Shaping a nanobody against RaiA

A glutamate sits on a helix beside the target's first β-strand, an acidic side chain with a run of hydrophobic neighbors. The target is RaiA, a ribosome-associated translation inhibitor from the Parcubacteria group, and the binder is a 126-residue nanobody. Every structure and outcome here comes from prediction, and no affinity has been measured.

Target sequence: MKILLKATNFSLTPAISDYIEEKIGGLAKFIPDHDSPAVEARVEVGRTTQHHQKGDVFRAEVNLKIPGQLLRAERETGDLYASIDAVHDEMKRQIISFKEKRISKKVRAARRAEI

Starting nanobody: EVQLLESGGGLVQAGDSLRLSCAASGRTSDIYAMGWFRQAPGKEREFVAAIGRYVDYTYYADSVKGRFTISRDNAKNTVYLQMNSLKPEDTAIYYCAARGRGRGRNYDNEDDYNYWGQGTQVTVSS

The predicted pose of the binder on its target:
Amino acid sequence: MKILLKATNFSLTPAISDYIEEKIGGLAKFIPDHDSPAVEARVEVGRTTQHHQKGDVFRAEVNLKIPGQLLRAERETGDLYASIDAVHDEMKRQIISFKEKRISKKVRAARRAEI
Amino acid sequence: EVQLLESGGGLVQAGDSLRLSCAASGRTSDIYAMGWFRQAPGKEREFVAAIGRYVDYTYYADSVKGRFTISRDNAKNTVYLQMNSLKPEDTAIYYCAARGRGRGRNYDNEDDYNYWGQGTQVTVSS
Repeated sequence: MKILLKATNFSLTPAISDYIEEKIGGLAKFIPDHDSPAVEARVEVGRTTQHHQKGDVFRAEVNLKIPGQLLRAERETGDLYASIDAVHDEMKRQIISFKEKRISKKVRAARRAEI
Repeated sequence: EVQLLESGGGLVQAGDSLRLSCAASGRTSDIYAMGWFRQAPGKEREFVAAIGRYVDYTYYADSVKGRFTISRDNAKNTVYLQMNSLKPEDTAIYYCAARGRGRGRNYDNEDDYNYWGQGTQVTVSS
């Protein structure tokens, strides 16, 4: 899996890159053939200054390309690390759901072939 | 657990190039960032370069920017340091280092690296 990381409206720090490496890179264990060059995650993190009547808002977004599918999650919170955590959790849920749908299709196809 | 083995060091003349390799073995699935540090005689160990496993970032010390290139082959669990336009001040023992899970946040802080190689000598003569 390759992660392409972009930051908007703030400087990307080594600490943020390392956290994304751990959290989003940690999703690789749920992705079949995650070392394939077809598996790519586009990660964007940023500060949204246009909503700062009540303080900073931090956005995290992941677009995960896997063979035959594009999965997307985005979250905004008052803390960037919390936004990354929330996107991680949603992306994990979507990966698991995608795998379950593929298994269900195989089971239904096998049952139709029997009788 | 994780073992790092450097190779490619040697004696060269100023202006020459060398390529260092660092092969990781053991529980390599727990490795995220890898990098190079160096220690000249009588000096403290200093950061040279670092590379992420999944994130497409490289970091360099100012003293080596434009001359050194770090790269990684995840299939071989190997990190490379291409050193071009070598200077006598590049003479040092070069250490490969790796960060595992539960690590610090700084690429240039040696205390954030869990695993270390034994080092390979690079000597650049005038």

Numbering runs sequentially along each chain, with no antibody scheme. The glutamate is the target's E21. Its helix also carries P14, S17 and D18, while I3, L4 and L5 lie on the strand. The nanobody meets both elements through CDR2, with CDR1 and CDR3 along the helix. Each candidate is made from, and compared with, the best design so far, which I call the reference.

1. The predicted effect of Y54T and V55R on binding is detrimental. In the reference, the binder's Y54 lies against the target's M1, I3, E21, G25 and A28, and hydrogen bonds to I3 and E21 through its backbone. Its CDR2 neighbor V55 nestles against I3, L5 and E21. The candidate has no reliable placement on the target, so there are no new contacts to read. Losing a broad ring could hurt, as could putting a charge beside I3 and L5, and the two cannot be separated here.

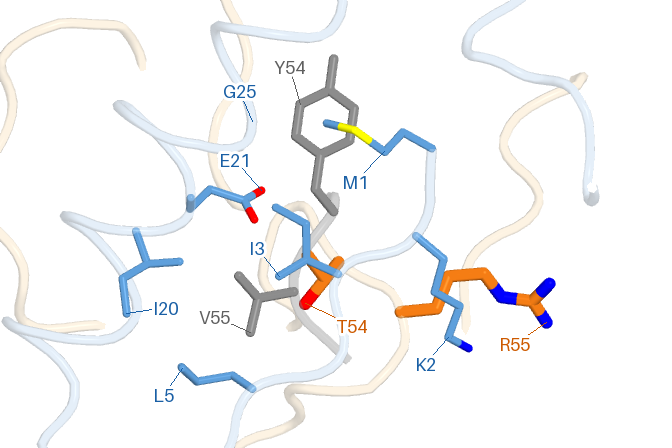
Y54T and V55R overlaid on the earlier pose near target I3, L5 and E21, with old side chains in gray, new ones in orange and target residues in blue. These views use one predicted model apiece and draw its polar contacts as dashes; the discussion ignores those that don't recur across predictions.

2. Here's my read on Y54M, R99S and R101N: probably a loss in affinity. Besides exchanging the ring at 54 for a flexible chain, this removes two CDR3 charges. R99 forms a salt bridge with the target's D18, while R101 sits near the like-charged K29. Any relief of that repulsion evidently falls short, and the modelled complex is too uncertain to single out a culprit.

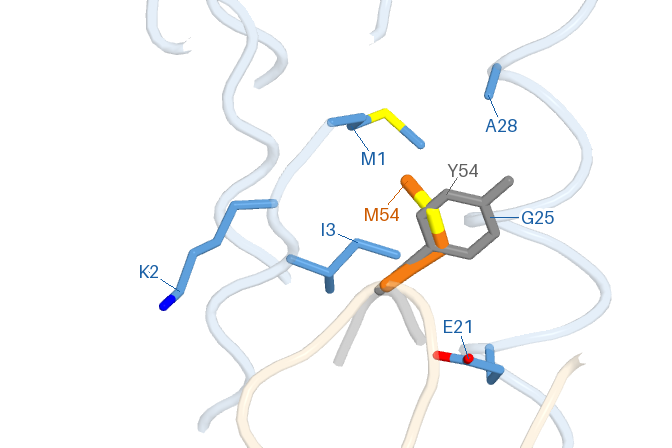
Y54M overlaid on the earlier pose, with target M1, I3, E21, G25 and A28.

3. If Y54R is made, the binder is predicted to bind the target worse. Arginine could in principle pair with the target's E21, but no dependable pose emerges. In this design, the prospect of a charge pair apparently does not make up for the tyrosine's spread across strand and helix.

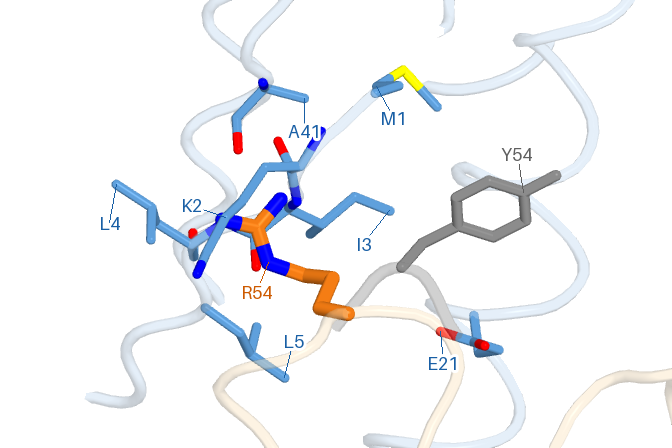
Y54R overlaid on the earlier pose, with target M1, I3, L5 and E21.

4. For the V55H and R103H variant, predicted affinity relative to the reference falls. R103, in CDR3, only grazes the target's D18, whereas V55 is tucked against I3 and L5. I suspect the larger, more polar histidine at 55, though the paired replacements and an unresolved pose leave that open.

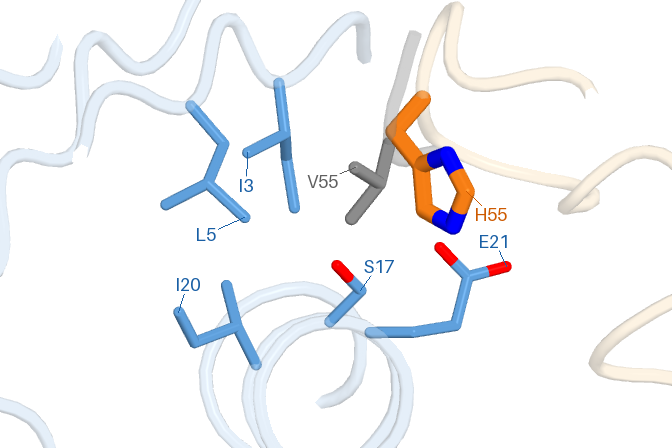
V55H overlaid on the earlier pose, with target I3, L5, I20 and E21.

5. Carrying V55N, the binder forms an interaction that is predicted to be weaker than that of the reference. Again the complex is poorly defined, but this time position 55 changes alone. Asparagine is close to valine in size, so the likely trouble is a polar amide facing the target's hydrophobic I3 and L5.

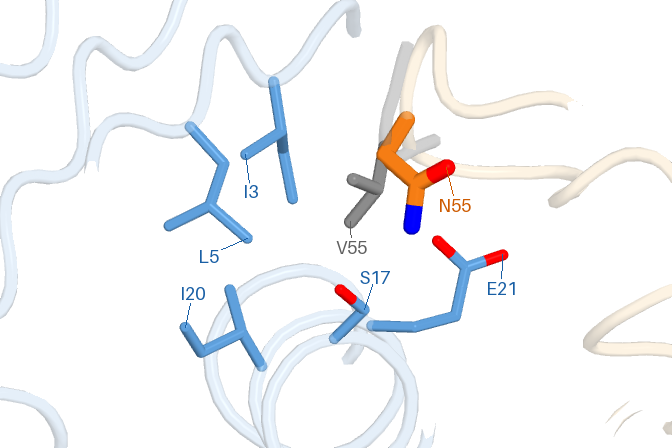
V55N overlaid on the earlier pose, with target I3, L5, I20 and E21.

6. The effect of Y54N on modelled binding is unfavorable. The nanobody finds no convincing position on the target. A short polar side chain probably cannot cover the surface that tyrosine spans, from the target's M1 and I3 to A28. The starting design remains the reference.

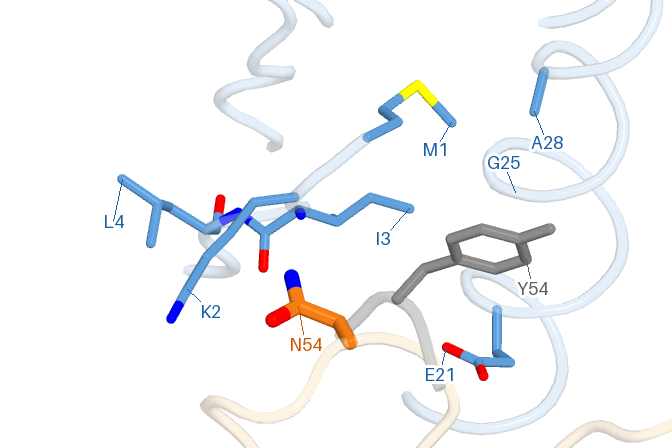
Y54N overlaid on the earlier pose, with target M1, I3, E21, G25 and A28.

7. My read on Y32N is a probable gain in predicted affinity. In CDR1, Y32 rests against the target's E21, while the smaller N32 hydrogen bonds to E22 instead. The binder's R101 also leaves the vicinity of K29 and bonds to the backbone of E21, although Y107 loosens its contact with P14. An amide plausibly suits this acidic stretch and lets CDR3 resettle. Y32N is carried forward.

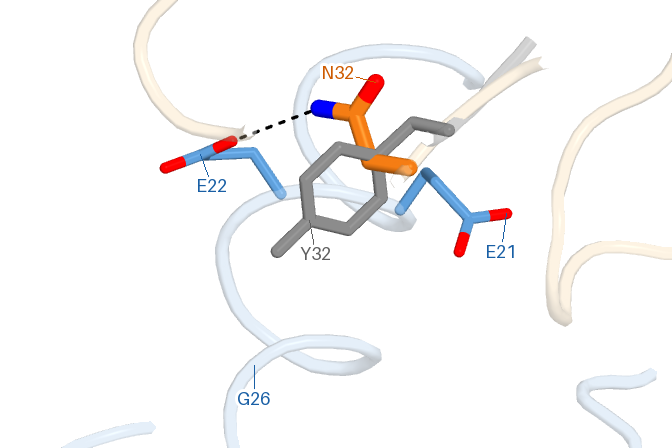
Y32N beside target E21, E22 and G26.

8. With A33V, Y54R and Y107W, the binder is expected to bind better. In CDR3, Y107 only brushes the helix, but W107 lies firmly against the target's P14, S17 and D18 and hydrogen bonds to D18. R54 gives up much of the tyrosine's footprint, keeps the backbone bond to I3 and makes a salt bridge with E21. V33, in CDR1, gains just a faint contact with D18. Elsewhere, the binder's D56 bonds to the backbone of L5 and Y57 reaches T13 and P14, while N32, R53 and R101 lose their hydrogen bonds. Y54R alone fared worse in candidate 3, so its surroundings seem to matter, and no single replacement can take the credit. All three enter the reference.

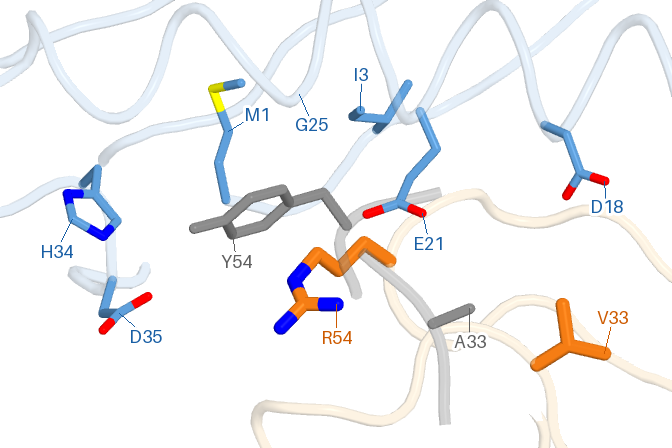
Y54R and A33V, with target I3, D18, E21 and G25.

9. For V55L, R105V and W107L together, predicted affinity falls sharply. No trustworthy pose remains. Leucine at 107 lacks both the flat face that tryptophan lays on the target's P14 and the NH it can offer D18. Leucine at 55 stays hydrophobic but may be too bulky, while R105 in CDR3 had only a marginal hold to lose. The blame could be shared.

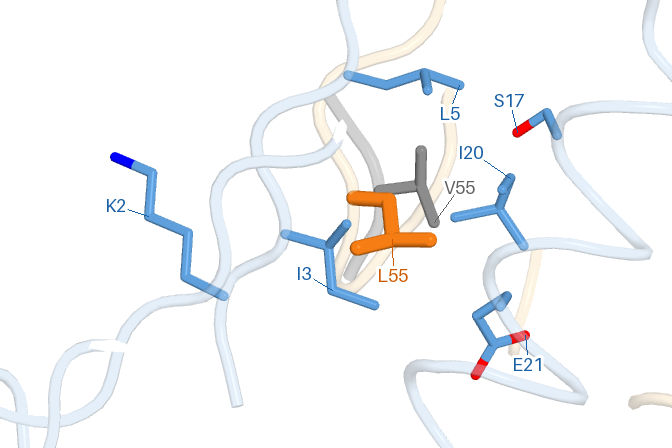
V55L overlaid on the earlier pose, with target I3, L5, I20 and E21.

10. Carrying R105S and D108G, the binder forms a stronger predicted interaction than the reference does. R105 skims the target's A15 and D18, S105 skims only A15, and position 108 makes no steady contact before or after. The contacts do not explain the gain, though smaller residues might let CDR3 sit more comfortably around W107. Both replacements are kept.

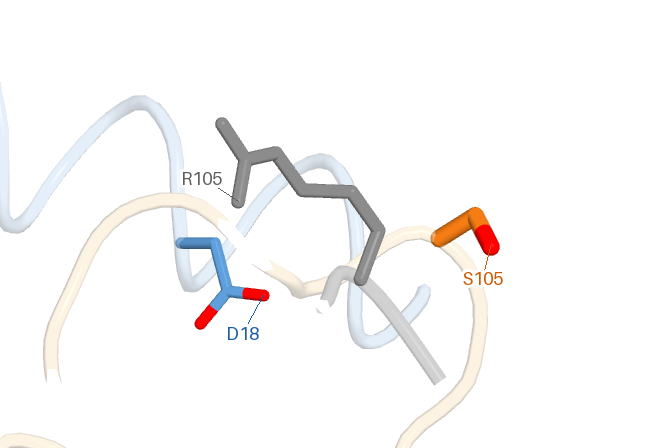
R105S near target D18.

11. The computed effect of R54S, Y59S and G104D on binding is strongly detrimental. The serines remove R54's salt bridge with the target's E21 and the ring that Y59, in CDR2, sets against P14. G104D puts an acid into CDR3 close to the acidic D18. Each is a plausible cost, but without a credible pose I cannot rank them.

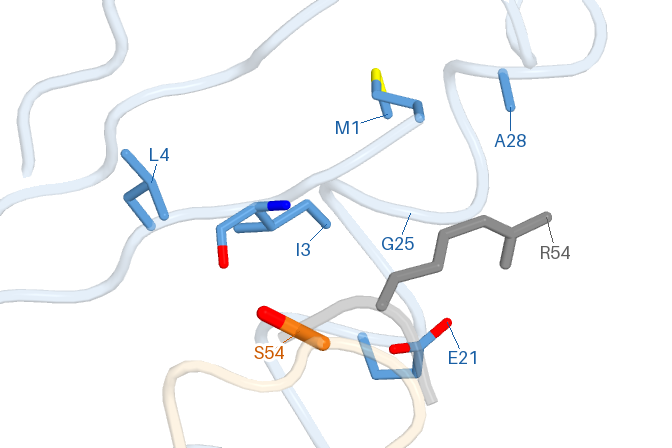
R54S overlaid on the earlier pose, with target M1, I3, E21 and G25.

12. Here's how I read D56S: probably a loss in modelled affinity. Serine keeps this CDR2 position's hydrogen bonds to the backbone of the target's I3 and L5, along with its contact with L4. The losses appear next door, where R54 gives up side-chain packing against I3 and its backbone bond to E21, and V55 parts from I20. Aspartate may help hold the loop in shape, though these shifts are thin evidence.

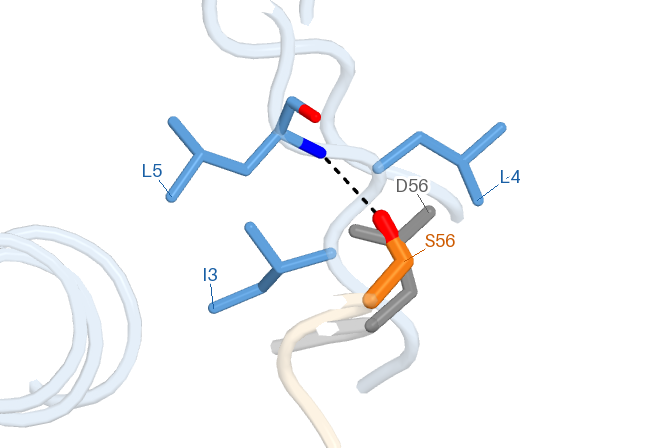
D56S beside target I3, L4 and L5.

13. If D56W and Y57F are made, the binder is predicted to bind much worse. F57 touches the same target residues as the tyrosine: L12, T13, P14 and S17. W56 adds contact with K2 but loses the hydrogen bond to L5, and R54 and V55 both lose their backbone bonds to E21. That points toward the bulky tryptophan unsettling the loop, although neither replacement is tested alone.

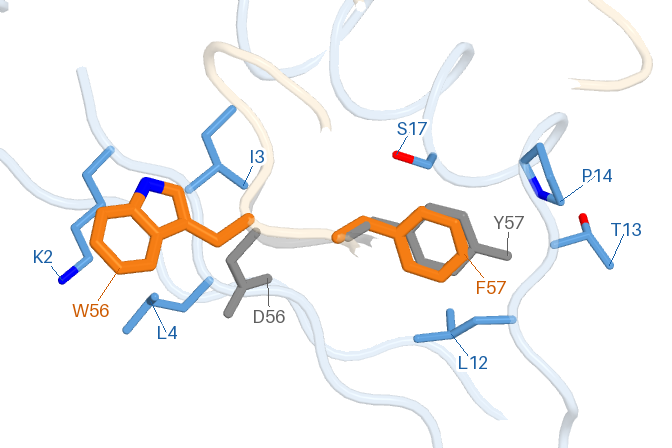
D56W and Y57F, with target K2, L4, L12, P14 and S17.

14. For the R53W variant, predicted affinity stays about level. R53, in CDR2, only just reaches the target's E21, and tryptophan makes no lasting contact, so the position seems peripheral. The same neighboring contacts slip as with D56S, which cautions against treating them as the explanation there. The reference keeps R53.

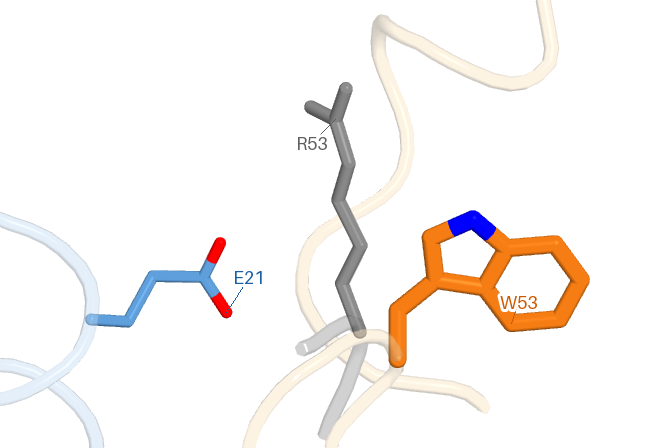
R53W near target E21.

15. Carrying R54I, the binder forms a predicted interaction that roughly matches that of the reference. Isoleucine keeps the backbone pairing with the target's I3 and still lies against I3 and E21, but the salt bridge and the backbone bonds from 54 and 55 to E21 go, as does V55's contact with I20. Other binder residues appear to compensate: R101 forms a salt bridge with E21, N32 hydrogen bonds to it, and Y57 bonds to the backbone of L12. R54 stays in the reference.

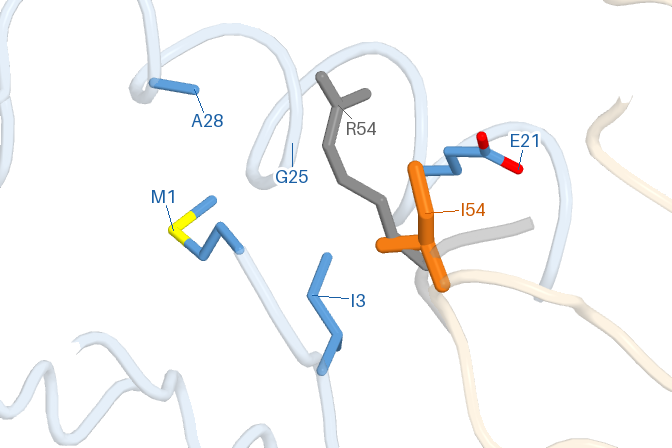
R54I, with target M1, I3, E21, G25 and A28.

The best design is candidate 10, which carries Y32N, A33V, Y54R, R105S, Y107W and D108G. It is predicted to bind far better than the start, with moderate confidence in the modelled interface.

Final nanobody: EVQLLESGGGLVQAGDSLRLSCAASGRTSDINVMGWFRQAPGKEREFVAAIGRRVDYTYYADSVKGRFTISRDNAKNTVYLQMNSLKPEDTAIYYCAARGRGRGSNWGNEDDYNYWGQGTQVTVSS

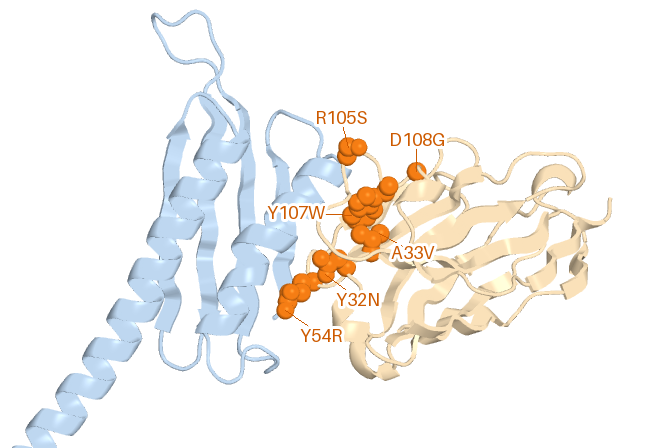
The final complex, with the target in pale blue, the binder in pale orange and side chains that differ from the start as orange spheres.

For this target, the predictions favor a CDR2 that pairs with the strand, using the backbones of binder positions 54 and 56 to meet I3. They favor a compact hydrophobic valine at 55, against the target's I3, L5 and I20, and aspartate at 56. Position 54 depends on context: tyrosine beats the alternatives tried in the starting design, while arginine and isoleucine serve about equally in the final one, perhaps because E21 finds a charged partner either way.

Along the helix, the favored binder sets the rings of Y57, Y59 and W107 around the target's P14, and answers D18 with R99 and the tryptophan's hydrogen bond. Asparagine is preferred to tyrosine at 32. The predictions discourage a polar residue at 55 and serine at 56. On the weaker evidence of combined replacements, they also argue against extra bulk at 55 or 56, removing the rings at 59 or 107, and placing an acid near D18.